# Design review: a nanobody against Cbei_1107

The starting design was a 124-residue nanobody directed at the Clostridium UPF0473 protein Cbei_1107, or possibly one domain of it.

Target sequence: MDKEAKYVYIPDQEGNDVKFEVIIYFEIEKLKGQYIIATPAFEETDEAYAFKIFKDEDGSDIFIALEDDDEEFEMVLETYETLMNEDGLIEE

Starting nanobody: QVQLVESGGGLVQAGDSLRLACAASGIIDGIVTMGWFRQAPGKEREYIARINLILGTTYYADSVKGRYTISRDNAKNTAYLQMNSLKPEDTANYYCAARELRPGRELKVSYAYWGQGTQVTVSS

Predicted complex (target, then binder):
């Protein structure tokens, strides 16, 4: 995924592409995974969602929503919290 | 927790430019977006612009696209709204707001913090 991407298009349950505003992109080295947190771009909403990024055979990105009871979702939230609230800097 | 202080409002003539600033202070680690809203007398509050503080991407309402530019100075935790080619219909109270990404069990991206507003009046 382009780390500077402003928007991504993700299919909903009916298969319709939905435009999402990307809020943050990060990698979790422990999981060897790449993730975004994103919100629907063209409606005023307070909802945000976490997605894991996969590569298709042709090199295009696939975004899979993480459910809020998923252990991986919890790890995404902990990583975000660490990066943002503690500045992500480790200096001893 | 987070305090937002707007400045730069005032009385200007049609065609003039004005630059608003919104300074954020306090515990700002969870703030991912800064945005501007406005409310004219007798009208509902209108979203006008926002900037993603992590990626730097910007988003504009159609009513101001091409005339307004939002930017941020990361070192000062300040967002700016450059307003060009002002019209009388831009007269409004302008509010800065900050969108917090809450990392709890529900993932929310809400405008949790609001400034007191700064008045912009555009006369002909």
């Amino acid at each position: 995924m382009d780390k500077e991407a402003k928007y991504v298009y993700i299919p909903d349950q009916e298969g319709n592409d939905v435009k999402f505003e990307v809020i943050i992109y990060f990698e979790i080295e422990k999981l060897k995974g790449q993730y975004i947190i994103a919100t629907p771009a063209f409606e005023e909403t307070d909802e945000a969602y976490a997605f894991k990024i996969f590569k298709d055979e042709d090199g295009s990105d696939i975004f899979i929503a993480l459910e809020d009871d998923d252990e991986e979702f919890e790890m995404v939230l902990e990583t975000y919290e660490t990066l943002m609230n503690e500045d992500g800097l480790i200096e001893e | 927790q987070v305090q937002l202080v707007e400045s730069g409002g005032g009385l200007v003539q049609a065609g003039d430019s004005l630059r608003l600033a919104c300074a954020a202070s306090g515990i700002i680690d969870g703030i991912v977006t800064m945005g501007w809203f406005r409310q004219a007398p007798g009208k509902e509050r209108e979203y006008i612009a926002r900037i993603n503080l992590i990626l730097g991407t910007t988003y504009y309402a159609d009513s101001v696209k091409g005339r307004y530019t939002i930017s941020r100075d990361n070192a000062k935790n300040t967002a700016y709204l450059q307003m060009n080619s002002l019209k009388p219909e831009d007269t409004a109270n302008y509010y800065c707001a900050a969108r917090e990404l809450r990392p709890g069990r529900e993932l929310k991206v809400s405008y949790a913090y609001w400034g007191q507003g700064t008045q912009v009046t555009v006369s002909s």

Residues are numbered sequentially along each chain, not by an antibody scheme. All structures and outcomes here are model predictions, untested by experiment.

The binder's CDR2 lay along the target's E21–I24 strand and reached target K6, while binder R50 and R99 formed salt bridges with target E21. In CDR3, binder L101, P103 and L107 covered a largely hydrophobic surface including target I37, F73, L77 and Y80. The backbones of binder L107 and V109 hydrogen-bonded to those of target A48 and D46.

## 1. G104P

The G104P variant was predicted to lose much of its affinity. Binder G104, in CDR3, had only grazed target L77, yet with proline no reliable complex emerged. The loop may need a backbone shape that glycine allows and proline forbids.

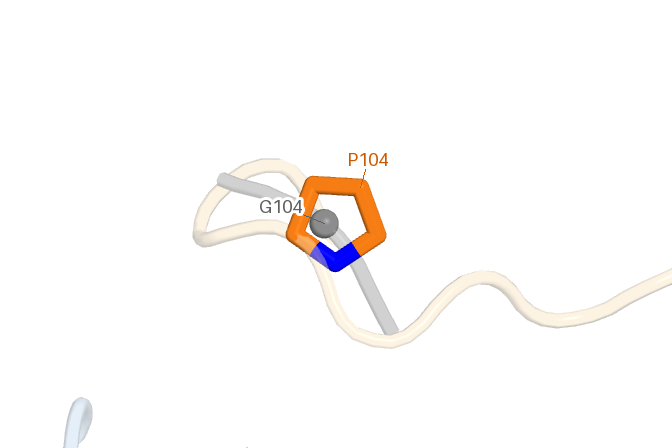
G104P, with no target residue near enough to draw; close-ups show old side chains in gray, new ones in orange and target residues in blue. Here and below, any dashes link polar atoms that lie close in one sampled model; the discussion ignores those that don't recur across predictions.

## 2. P103V

Introducing P103V raised predicted binding. In CDR3, proline had rested on target Y80 and E81; valine rested on L77 and Y80, plausibly a better hydrophobic match to that helix. Binder L101 lost its hydrogen bond to target Y80, while binder Y59 gained contacts with target K6 and E21. This became the current lead.

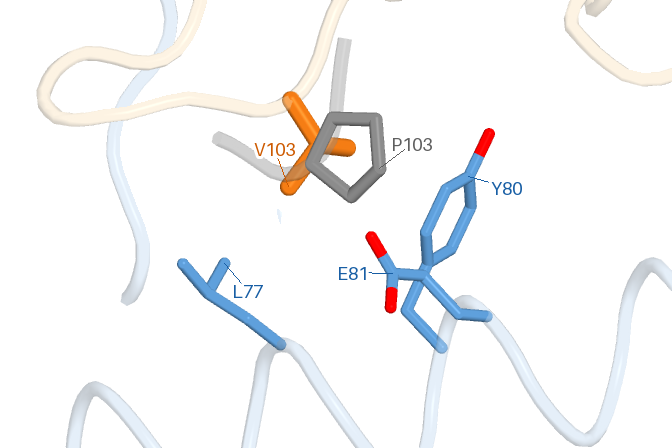
P103V beside target L77, Y80 and E81.

## 3. K108H/V109M

When introduced together, K108H/V109M impaired modelled binding. Histidine still touched target D46 but lacked lysine's salt bridge, while methionine kept valine's contacts. Nearby, binder L107 lost its backbone hydrogen bond to target A48. Either loss could explain why this CDR3 pair fell short.

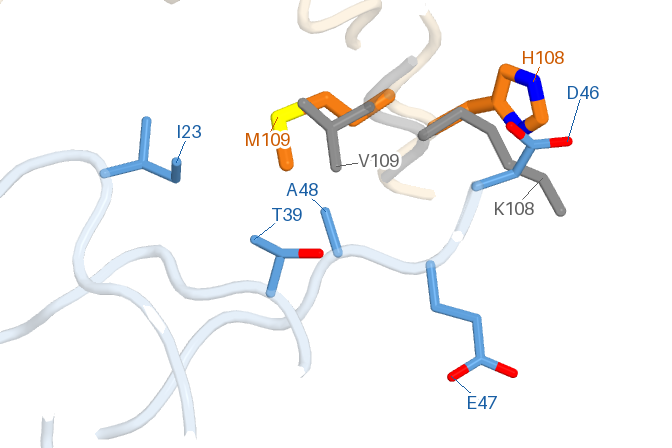
K108H/V109M with target I23, T39, D46, E47 and A48.

## 4. T57D

With T57D, predicted association seemed to hold. Like threonine, the CDR2 aspartate lay against target K6, but it formed no salt bridge despite the opposite charges. Binder Y59 lost its hydrogen bond to that lysine's backbone. The current lead stayed.

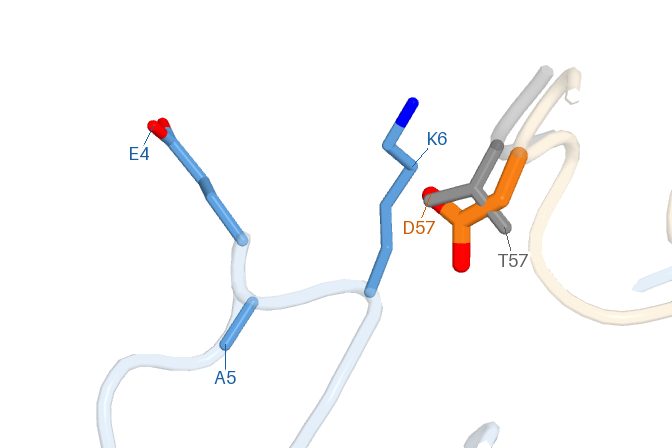
T57D near target E4, A5 and K6.

## 5. L101T/L107K

The L101T/L107K variant suffered a large predicted loss of affinity and had no dependable pose. Both CDR3 leucines had contacted target I37, with L101 also covering target Y80 and L107 reaching target Y49, F73 and L77. Polar and charged replacements probably suit this greasy surface poorly, though neither was tried alone.

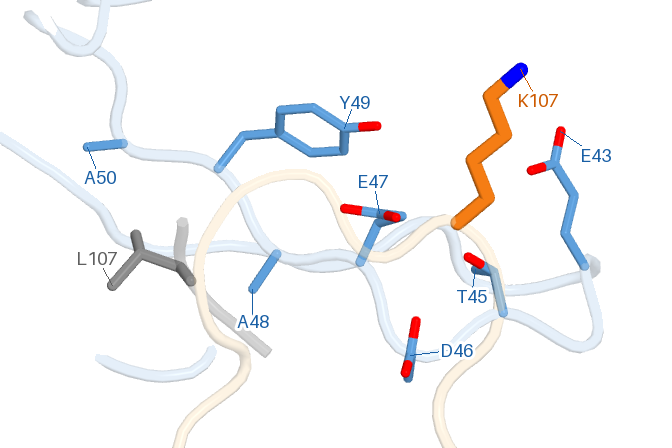
L107K, laid onto the earlier design's pose, with target D46, E47, A48 and Y49.

## 6. Y59R/S110H

Introducing Y59R/S110H sharply lowered predicted binding. Binder Y59, in CDR2, had lain against target K6, Y7 and E21, whereas S110, in CDR3, merely brushed target D46. The variant could not be placed with confidence, leaving the responsible change unclear.

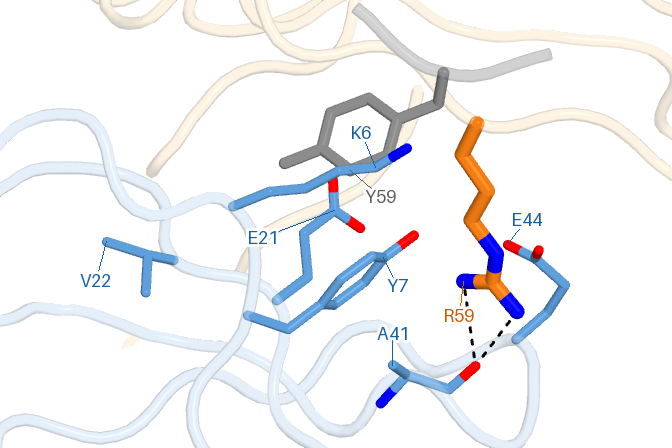
Y59R among target K6, Y7, E21 and A41.

## 7. Y59E

In the same lead, Y59E had little effect on computed binding. Glutamate gave up tyrosine's contacts with target K6 and E21 but hydrogen-bonded to target Y7, as did binder R50. These new bonds may have offset the lost packing. The change was not kept.

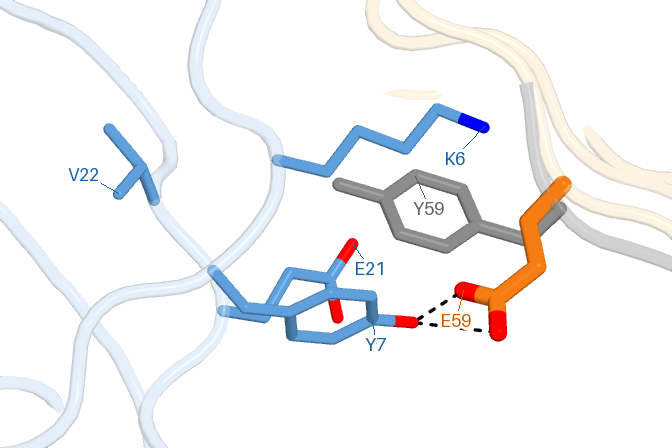
Y59E beside target K6, Y7, E21 and V22.

## 8. G104Y/S110I

With G104Y/S110I, modelled association deteriorated badly, and no credible pose remained. The original CDR3 residues had made only glancing contact with target L77 and D46, respectively. Replacing the glycine could again have disturbed the loop, but a cost from isoleucine cannot be excluded.

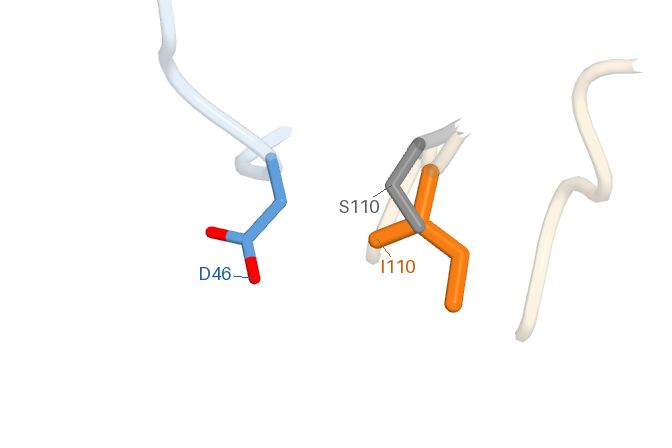
S110I next to target D46.

## 9. D29V/L55W/V109Y

The D29V/L55W/V109Y variant was expected to bind far more weakly. Binder D29 had skimmed target M84 and N85, L55 had sat on target V22 and I23, and V109 had fitted against target I23, T39 and A48. No convincing complex formed, perhaps because bulky aromatics crowded the surface around target I23.

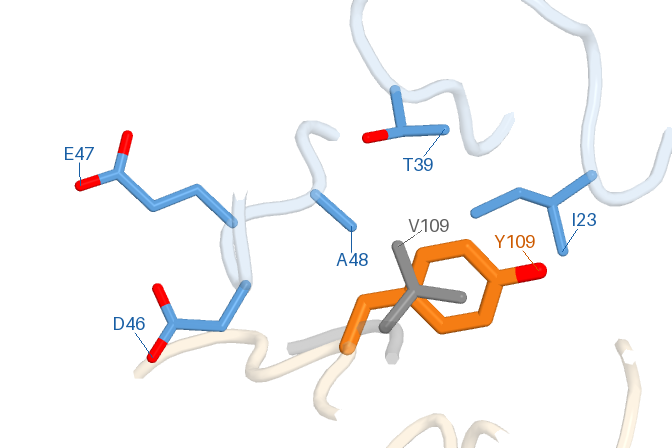
V109Y with target I23, T39, D46 and A48.

## 10. G26N/I54V

Introducing G26N/I54V lowered predicted binding. Binder position 26, in CDR1, had no lasting target contact either way. In CDR2, the shorter valine kept isoleucine's contact with target I24 but no longer reached M84. That lost hydrophobic packing is the likelier cause.

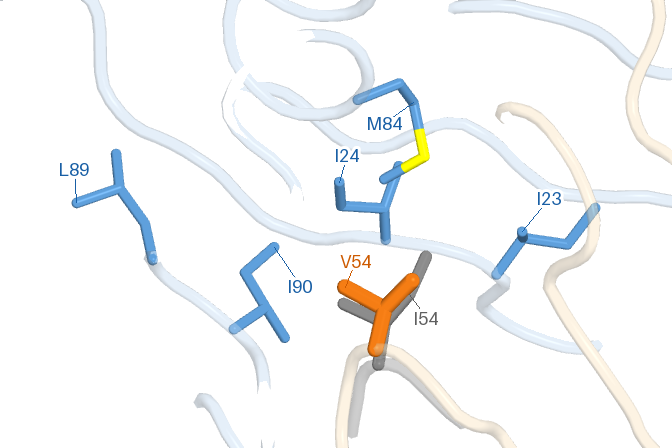
I54V near target I23, I24 and M84.

## 11. N52V/E106D

Together, N52V/E106D severely impaired modelled binding. Binder N52 had hydrogen-bonded to the backbone of target V22 and I23; valine, lacking a polar side chain, could only lean on target E21 and I23. The CDR3 aspartate just grazed target F73. Binder T58 also lost its hydrogen bond to target K6, and binder K108 its salt bridge to target D46. Removing the asparagine may have loosened the wider interface, although it was not isolated.

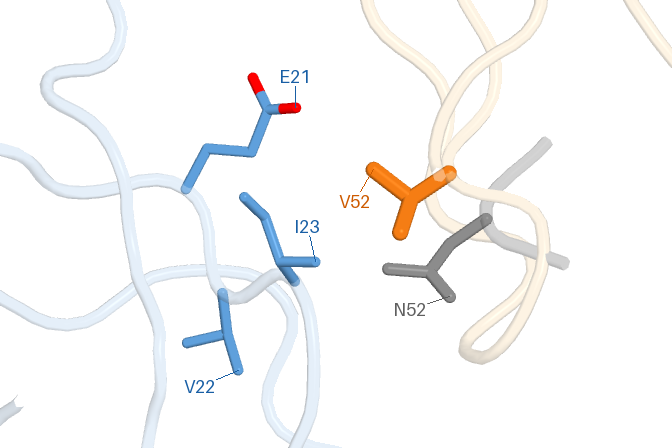
N52V against target E21, V22 and I23.

## 12. I54W/V103T

With I54W/V103T, predicted association appeared unchanged. Tryptophan retained target I24 and M84 and added Y80 and L83, while threonine kept valine's partners. However, binder L55 and V109 lost target I23, and binder L107 lost target L77. Gains and losses may have cancelled, and the current lead stayed.

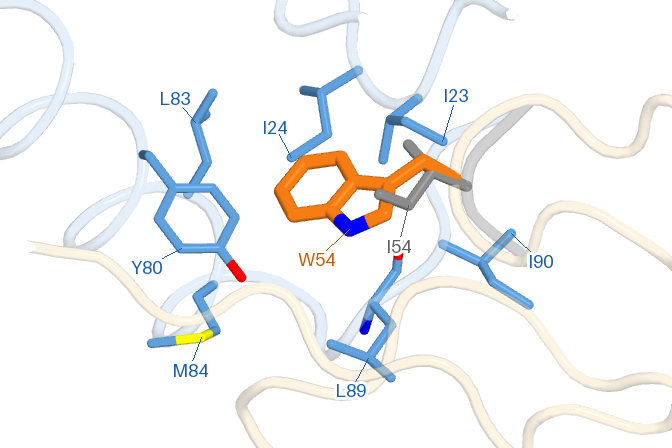
I54W among target I24, Y80, L83 and M84.

## 13. G26L/Y59F

The G26L/Y59F variant kept its predicted affinity without displacing the current lead. Binder position 26 still made no steady contact. Phenylalanine preserved the packing on target K6, Y7 and E21 without tyrosine's hydrogen bond to the K6 backbone, suggesting that bond was dispensable.

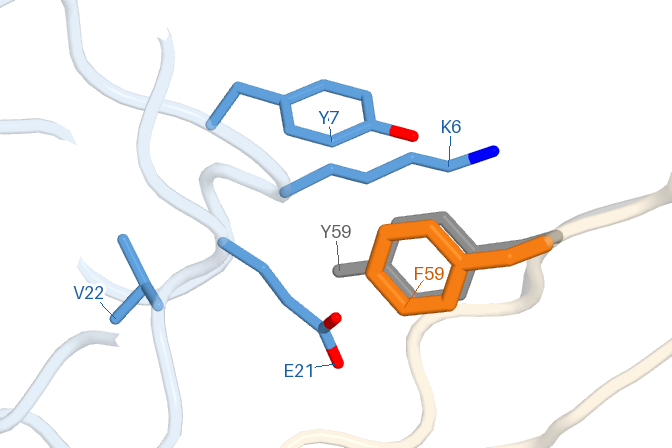
Y59F beside target K6, Y7 and E21.

## 14. I28L/D29S/T33D

Introducing I28L/D29S/T33D raised predicted binding. Within CDR1, L28 made no steady contact, while S29 turned a glancing touch into a hydrogen bond with target N85. Removing the charge at 29 may also have helped against this acidic target. Yet D33 sat near the like-charged target E21, and binder N52 lost its bond to target V22, so the contacts explain the gain only partly. All three changes entered the current lead.

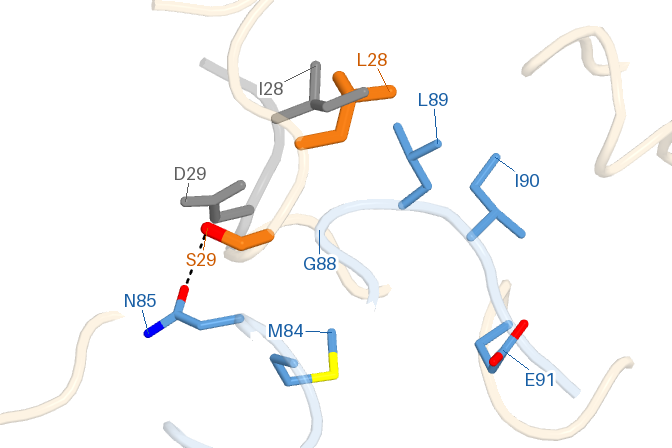
I28L/D29S near target M84, N85, L89 and I90.

## 15. L28I

In the new lead, the reversion L28I had no clear effect on computed binding. Neither side chain engaged the target steadily, though binder V109 regained target I23. This pointed to D29S, T33D or both as the source of the preceding gain. L28 was retained.

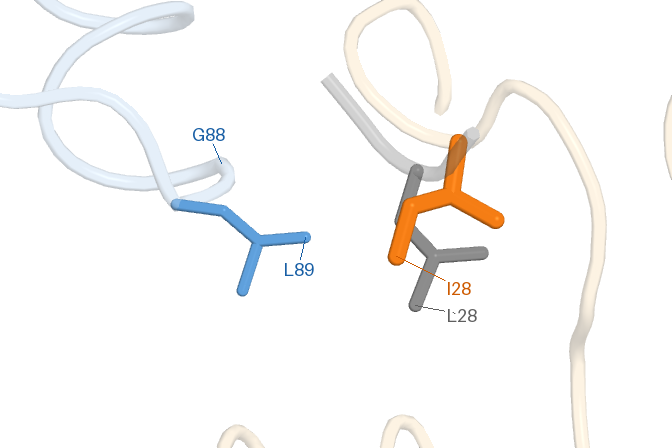
L28I near target G88 and L89.

## 16. I31V/Y59R/S110T

With I31V/Y59R/S110T, predicted association seemed to deteriorate. Binder V31 only brushed target M84 and L89, and T110 settled against target D46. Arginine exchanged tyrosine's packing on target K6 and Y7 for a salt bridge to target E21 and a hydrogen bond to the target's A41 backbone. These contacts do not clearly explain the loss. As in design 6, Y59R came with a change at 110, so their effects remained entangled.

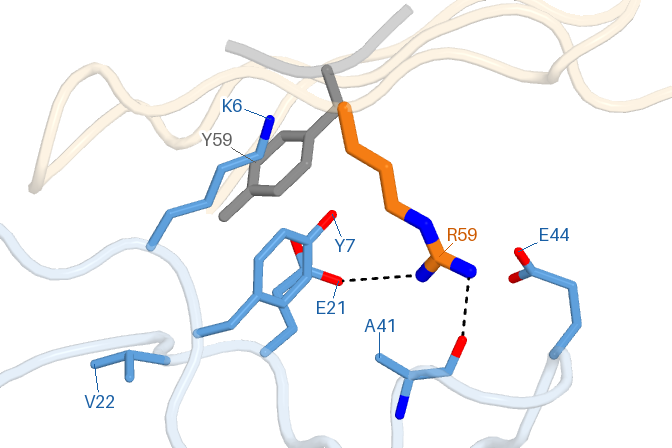
Y59R with target K6, Y7, E21 and A41.

## 17. G30T/Y111F

The G30T/Y111F variant gained predicted affinity. Binder T30, in CDR1, made a faint new contact with target Y80, while position 111, in CDR3, had no steady contact before or after. So little contact does not explain the gain; an effect on loop shape is possible. Both changes were kept.

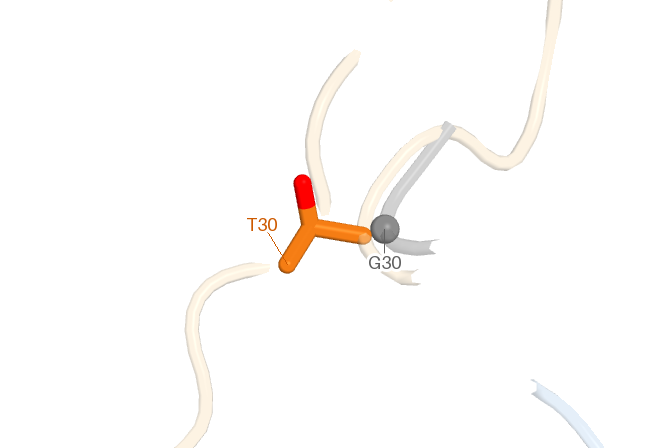
G30T, with no target residue near enough to draw.

## The resulting design

Design 17 was the best overall, carrying I28L/D29S/G30T/T33D/P103V/Y111F. Its predicted binding was far better than the starting design's, although the modelled interface was only moderately confident.

Final nanobody: QVQLVESGGGLVQAGDSLRLACAASGILSTIVDMGWFRQAPGKEREYIARINLILGTTYYADSVKGRYTISRDNAKNTAYLQMNSLKPEDTANYYCAARELRVGRELKVSFAYWGQGTQVTVSS

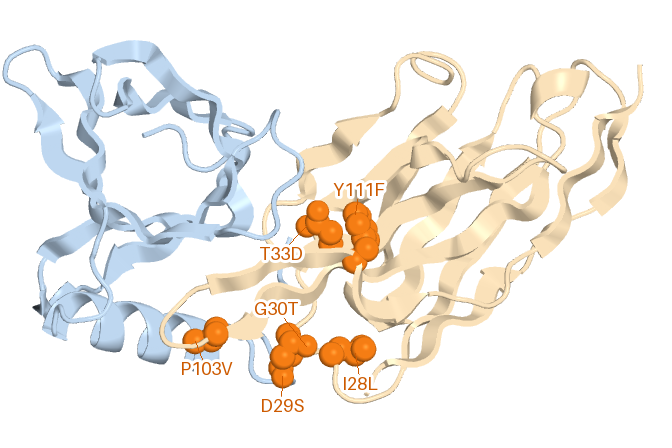
The final complex, with the target pale blue, the binder pale orange and side chains differing from the start as orange spheres.

## What this target wants from a binder

The predictions favor hydrophobic side chains over target I37, F73, L77 and Y80, supplied by binder L101, V103 and L107. Valine at 103 was the only improvement isolated to a single change. They also favor a residue at binder 54 long enough to span target I24 and M84, and compact hydrophobes at 55 and 109.

The favored polar anchors are binder N52 against the target's I23 backbone, K108 beside target D46 and E47, and backbone pairing from binder 107 and 109. Binder R50 and R99 paired with target E21 in both the starting and final designs, but were never varied. Binder positions 28, 57 and 59 tolerated some substitution.

The predictions argue most directly against replacing binder G104, at least with proline. On the weaker evidence of combined changes, they also disfavor polar residues at 101 and 107, aromatics at 55 and 109, losing N52 or K108, and changing Y59 to arginine together with S110.